The site on bacterial shikimate kinase poses a problem of mixed chemistry. Aromatic and aliphatic side chains lie among charged ones, across both helices and loops, so a helical minibinder must cover nonpolar surface while accommodating the polar groups beside it. Every structure and binding outcome here is a computational estimate, and none has been measured.

Target sequence: MNIVLIGMRGSGKTTVGSILARKLGRELVEMDELIAQMAGMSIPEIVVKHSWAKFRDIEAELTPAISRRNNAIISAGGGVVTRENNIKELKKSGVLVWLNASVNSLLERIGQDPGRPPFVNGRSQRDDMALTLAEREPLYQQAADFIVDTEHKTPEAVAEEIIGFLQEEATDG

Starting binder: SLPERVKRAFRKMSVDELERLFSVFLDEDPSLVDYMIEQLREASPEEYEELVDKQAEILLDYLEEHPMKKEELKEYVEENS

The predicted pose of the binder on its target:
């Protein structure tokens, strides 16, 4: 069974994923890295050479192959949940875990630029992130099998919580 | 149309202003912003306007997943046109 980490940029998917991979003796799969490898170019290059939609199509084409891995830790791109079929494919052999964080925590983890004046009139970086999270949050909530609140927790504590949930799920099932 | 209004607005903006705008609207994808801005900085005068138009189309395509942000861009363009 794969463990698929979903959530916003800054939620800790790669850091928590690396810890899970070490603790469980499993492979960590970075979806965005595989997309770039298969395309032979970086994601920015895909988008500029082709389109944003092309990047999403490549992501969707790769998802079935990634889902067929056995006992991998999968760090999913932040927008993988925007297509329902991606979720269906990942759930065939995986458990989706949403790494939830507040807007304030996401900003702190990705690095705020407090010296940068707001560009859009009356809008701060916090307001921008809040809008992005508001658009994505329903998709994460609908997709997730488990939700882990990462607020005020170390990446190690988050990983242990995930392991605990999966152990309880396996004994019930 | 919204695409033509966005292109017209972006043609009037400096690269530094575009960097700030893209950083707001592409906030999940800073590597994409960096790549797009580097292209503008390296562009010849002959290439620049076409590249700005292409980047406006990329942003609008991206914002199909972000309907609230798309509305914010529309308001910005209307207020600053």

All mutations are in the binder, and each candidate is built on the running best, initially the starting design.

## Candidate 1

The D27N+E28Q+Y76F variant shows improved predicted binding and becomes the running best. In the binder's loop, Asn27 keeps a hydrogen bond to target Thr132 but loses one to Arg9. Gln28 gives up the salt bridge to target Arg136, lying against Arg9 and bonding to its backbone. Binder Phe76 slips off target Phe119. Neutral amides may suit this pocket, although the contacts alone do not explain the gain.

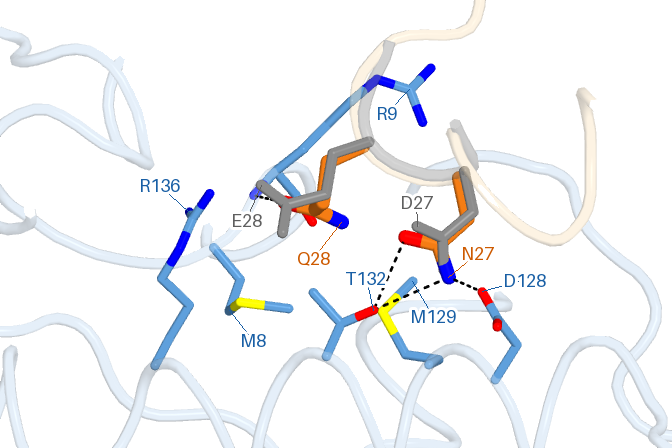
E28Q and D27N near target Arg9, Thr132 and Arg136, with old side chains gray, new ones orange and target residues blue. These views use one predicted model apiece and draw its polar contacts as dashes; the text follows the consensus of the predictions, so the two can differ.

## Candidate 2

In silico, S23N+I58F+D61S should lower affinity sharply, and it is discarded. Binder Asp61 hydrogen-bonds to the target backbone at Trp52 and Ala53, which the shorter serine apparently cannot reach. Phe58 shifts from target Val48 to Val47 and Trp52, while binder Asp29 and Leu32 lose Trp52, perhaps crowded out by the ring. Position 23 makes no lasting contact either way.

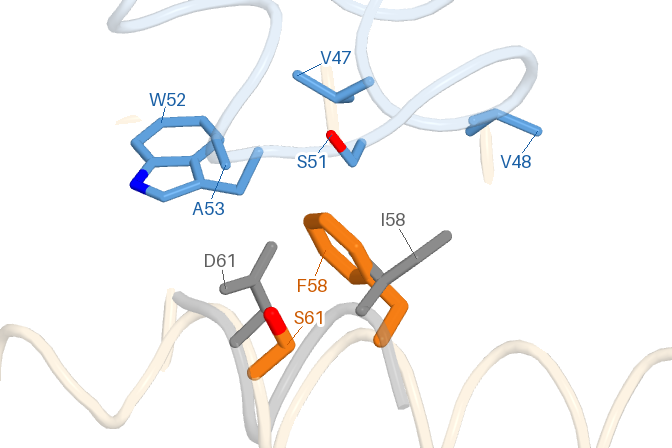
I58F and D61S beside target Val47, Val48, Trp52 and Ala53.

## Candidate 3

The M13E+D61P+Y62N+E65K variant should bind far less tightly than the running best, and no reliable complex is predicted. Three mutations fall in the binder's fourth helix, which faces target Trp52. Proline probably distorts that helix, asparagine removes an aromatic contact, and lysine puts a positive charge where Glu65 pairs with target Arg56 and Arg136.

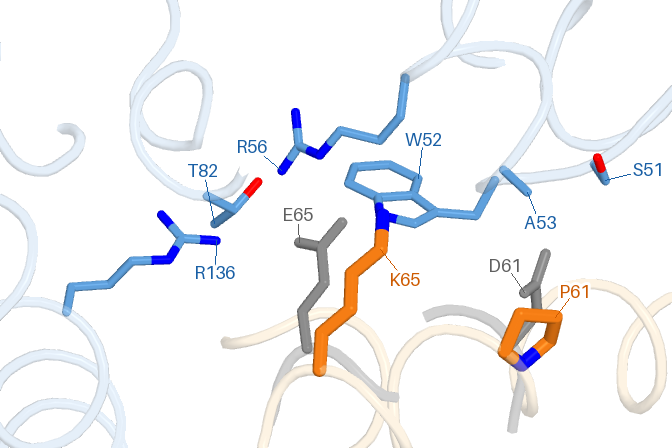
E65K and D61P laid onto the earlier design's pose, near target Trp52, Arg56 and Arg136.

## Candidate 4

Taken together, P67W+K69E+F76N appears in the model to disfavor binding strongly. Binder Lys69 lies along target Leu131 and Thr132. Glutamate keeps the Thr132 hydrogen bond but loses that packing and brings a like charge near target Glu135, a plausible penalty. Binder Trp67 finds no partner, and although Asn76 reaches target Phe119 and Val120, the fourth helix loses its hydrogen bonds from positions 61 and 65 to target Trp52.

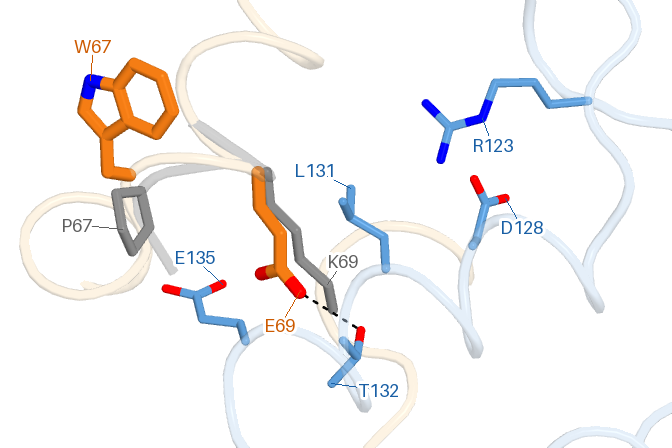
K69E and P67W near target Leu131, Thr132 and Glu135.

## Candidate 5

The L21M+Q28A+D29N+L32M variant shows greatly reduced predicted binding, with no dependable pose. In the running best, binder Leu32 nests among target Pro44, Val47 and Trp52, where flexible methionine may fit poorly. Alanine also removes the amide with which binder Gln28 bonds to the backbone of target Arg9. The causes cannot be separated.

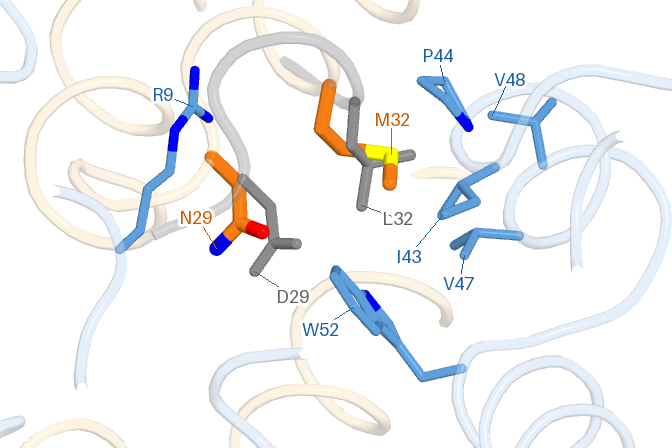
L32M and D29N near target Pro44, Val47 and Trp52.

## Candidate 6

In silico, Q28E+D61E+E72F should lower affinity, so the running best stands. Binder Glu28 regains target Arg136 but loses the backbone bond to Arg9. Glu61 preserves the bonds to target Trp52 and Ala53, while Phe72 exchanges a salt bridge with target Arg123 for nonpolar contact. Binder Asn27 and Glu65 also lose hydrogen bonds, to target Thr132 and Trp52 respectively, which may contribute.

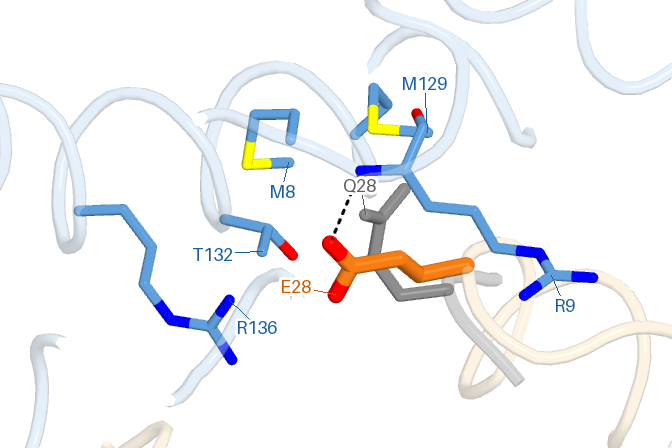
Q28E among target Met8, Arg9, Thr132 and Arg136.

## Candidate 7

The V24S+F25M+S31A+D61E variant should bind more tightly than the running best, and replaces it. Binder Ser24 offers a hydroxyl to target Asp128, a more natural partner for a carboxylate than valine, and both Ser24 and Met25 meet target Phe119. Glu61 retains its backbone bonds and adds packing against target Ala53, while Ala31 only grazes target Pro44. D61E also appears in the less favorable candidate 6, so it does not guarantee a gain.

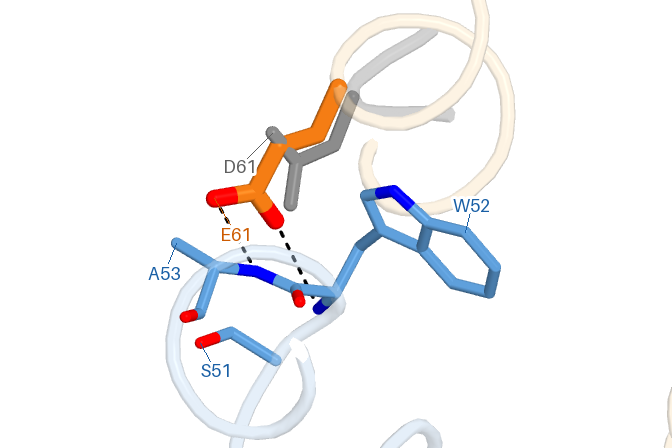
D61E beside target Ser51, Trp52 and Ala53.

## Candidate 8

As a set, S23D+Y62L+E72I appears binding-neutral in the model and is not kept. Binder Asp23 turns a hydrogen bond with target Arg116 into a salt bridge, while Ile72 forfeits the salt bridge to target Arg123 but rests against it. These changes may cancel. Leu62 still touches target Trp52, suggesting that this contact does not require a ring.

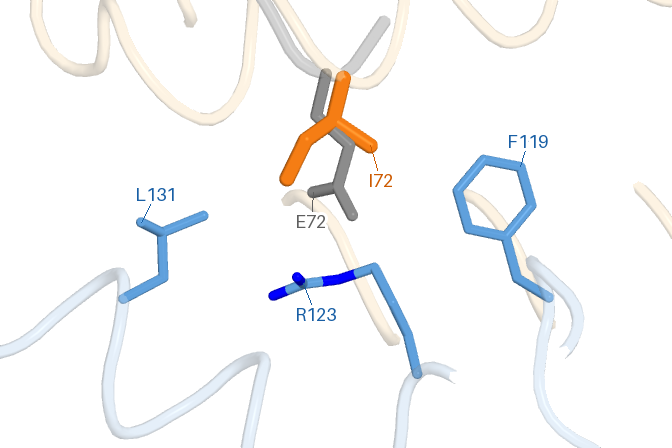
E72I near target Phe119, Arg123 and Leu131.

## Candidate 9

The L32F+E61R+H66D+E72Q variant shows much weaker predicted binding and yields no trustworthy complex. Binder Arg61 cannot accept hydrogen bonds from the target backbone as glutamate can. Phe32 may overfill the space beside target Trp52, and Asp66 places an acid where histidine meets target Glu135. Any of these could be responsible.

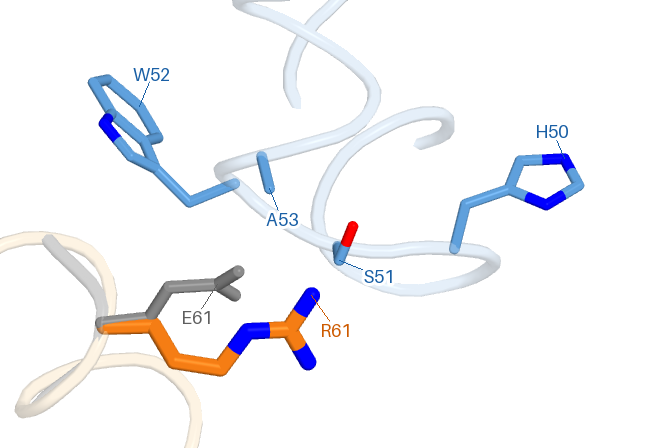
E61R laid onto the earlier design's pose, beside target Ser51, Trp52 and Ala53.

## Candidate 10

In silico, L21R+L32Y+K69R should lower affinity greatly, and again the pose is uncertain. Binder Arg21 puts a charge where leucine touches target Phe119, and Tyr32 brings a large polar ring to a nonpolar patch. Arg69 conserves charge, but its broad tip may not reproduce lysine's fit against target Leu131 and Thr132.

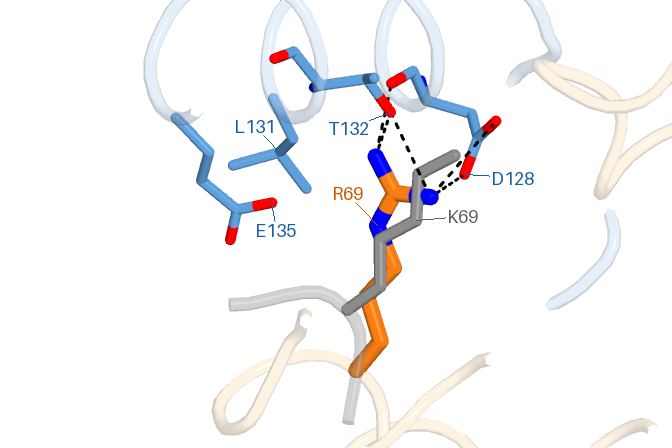
K69R near target Leu131, Thr132 and Glu135.

## Candidate 11

The R20E+L21F+H66Y variant should bind about as well as the running best, which is retained. Binder Glu20 loses arginine's contacts with target Pro117 and Phe119, while Phe21 maintains leucine's contact with Phe119. Tyr66 keeps a hydrogen bond to target Arg136, loses one to Glu135 and extends onto Thr132. Both positions seem to have room for these rings.

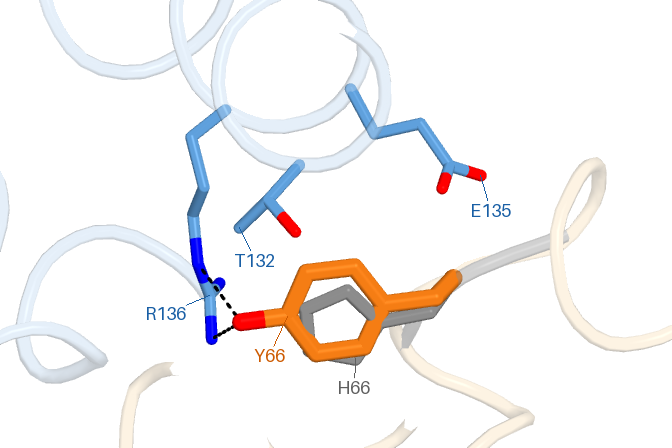
H66Y beside target Thr132, Glu135 and Arg136.

## Candidate 12

Taken together, L26F+Q55F+H66M appears in the model to favor binding, giving a new running best. Binder positions 26 and 55 previously have no persistent contact, but their phenylalanines reach target Trp52 and Val48, respectively. Met66 trades histidine's hydrogen bonds for packing against target Thr132 and Glu135. The added nonpolar contact plausibly outweighs those bonds and the one binder Glu61 loses to target Ala53.

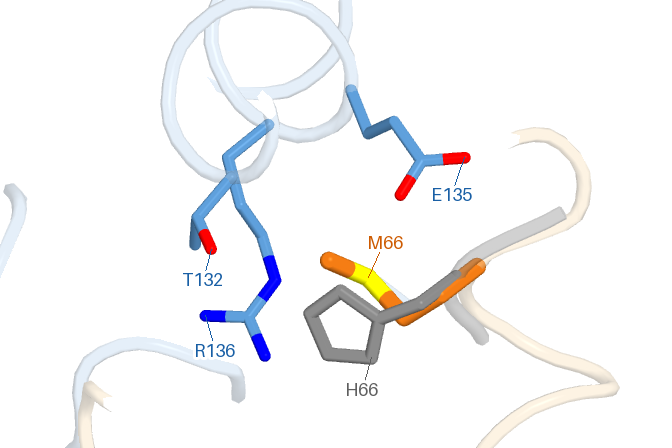
H66M beside target Thr132, Glu135 and Arg136.

## Candidate 13

The L21F+L32I+Y35M+P67N variant shows sharply reduced predicted binding. Binder Ile32 and Met35 touch the same target residues as before, around Pro44, and Asn67 gains a backbone hydrogen bond to target Glu135. Binder Ser24 loses target Phe119, but the contacts hardly explain so large a drop. Since candidate 11 tolerates L21F, suspicion falls on side-chain shape at 32 and 35 or on losing the rigid proline.

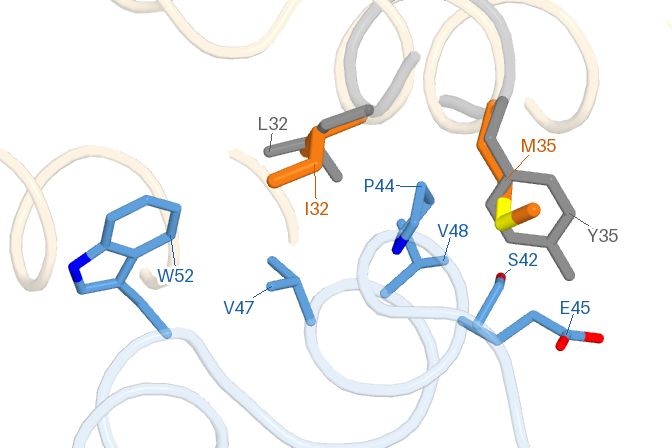
L32I and Y35M against target Pro44, Val47, Val48 and Trp52.

## Candidate 14

In silico, N27I+E65H+P67Q should lower affinity and is set aside. Binder Ile27 spreads toward target Leu107, Gln112 and Met129 but sacrifices hydrogen bonds to Asp128 and Thr132. His65 loses glutamate's salt bridge to target Arg56 and hydrogen bond to Trp52, and Gln67 only brushes target Glu135. Broader packing apparently fails to repay these polar losses.

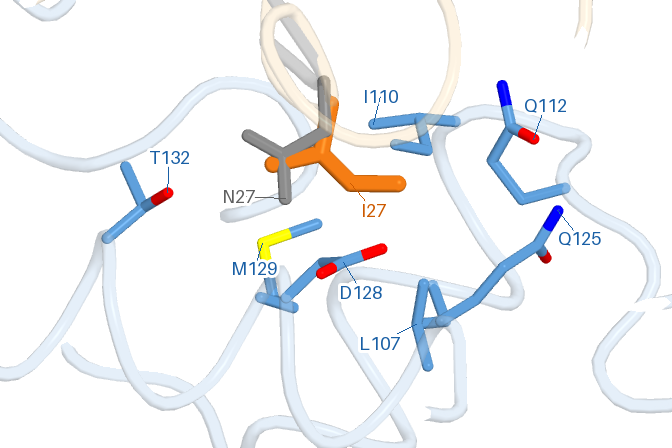
N27I among target Leu107, Gln112, Asp128, Met129 and Thr132.

## Candidate 15

The R5A+M25Q+Q28E+E72I variant should bind about as tightly as the running best and is not adopted. Binder Glu28 recovers the salt bridge to target Arg136, Ile72 loses the one to target Arg123, and Gln25 draws back from target Phe119. Position 5 lies outside the interface. Glutamate at 28 is thus tolerable here, which cautions against crediting candidate 1 to E28Q alone.

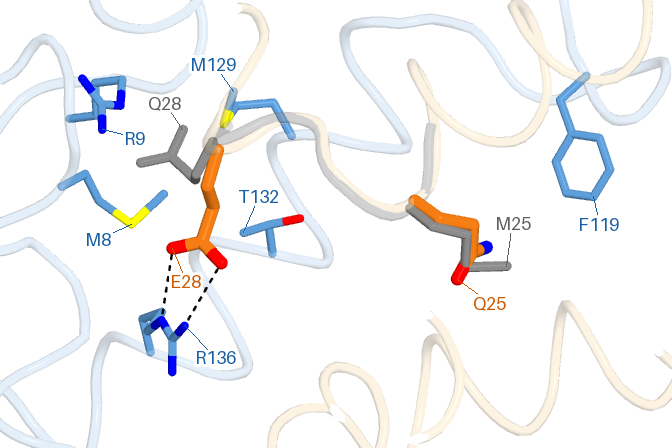
Q28E and M25Q near target Arg9, Phe119, Thr132 and Arg136.

## Candidate 16

As a group, S24I+N27Q+F55M+E65Q appears in the model to disfavor binding strongly. Binder Ile24 cannot hydrogen-bond to target Asp128, and the longer Gln27 leaves Asp128 and Thr132 for target Arg9, Gln125 and Met129. Met55 loses target Val48. Gln65 abandons target Arg56 and Trp52 despite resembling glutamate in shape, suggesting that charge matters there.

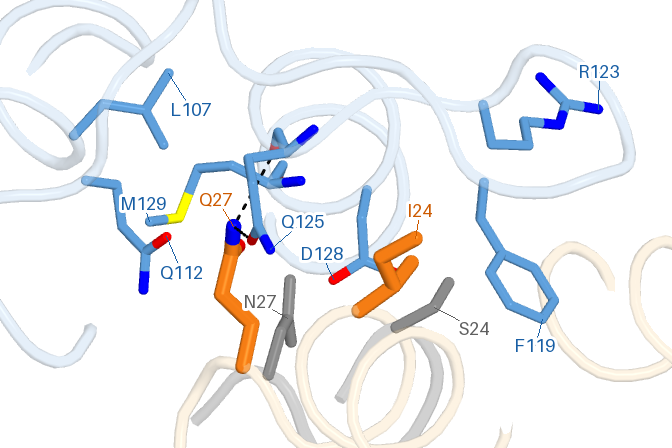
N27Q and S24I near target Phe119, Gln125, Asp128 and Met129.

## The resulting design

The best design is candidate 12, which also carries the mutations of candidates 1 and 7. It has a confidently modelled interface and is predicted to bind far better than the starting design.

Final binder: SLPERVKRAFRKMSVDELERLFSSMFNQDPALVDYMIEQLREASPEEYEELVDKFAEILLEYLEEMPMKKEELKEFVEENS

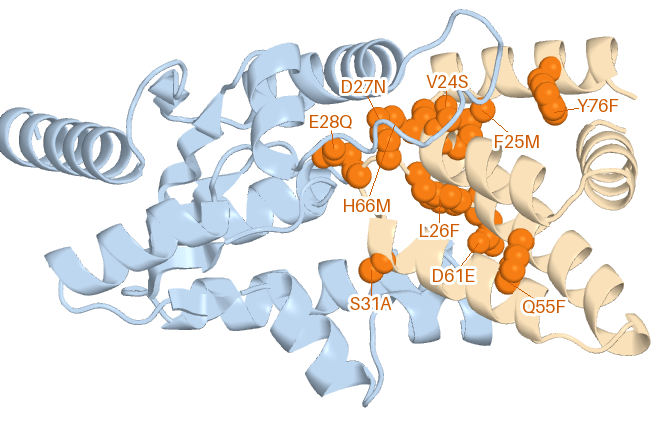
The final complex, with the target pale blue, the binder pale orange and side chains that differ from the start as orange spheres.

## What the target asks of a binder

The predictions favor nonpolar cover for the target's Pro44, Val47, Val48 and Trp52, supplied by binder Phe26, Leu32, Tyr35, Phe55 and Ile58, with tyrosine or leucine at 62. Beside this patch they favor acids: aspartate or glutamate at binder position 61 for the backbone around target Trp52, and glutamate at 65 for target Arg56.

Elsewhere, target Phe119 is met by binder Leu21, Met25 and Phe76. Small polar side chains, binder Ser24 and Asn27, suit target Asp128 and Thr132, while glutamine or glutamate at 28 fits near target Met8 and Arg9. Binder Met66, Pro67, Met68 and Lys69 line the target helix from Leu131 to Glu135. The salt bridge from binder position 72 appears dispensable.

The changes to avoid are replacing binder Leu32, Pro67 or Lys69, removing the acid at 61 or 65, and putting isoleucine or glutamine at 27, since every candidate doing so is predicted to bind less well. Because mutations always arrive in groups, these preferences remain inferences about individual positions.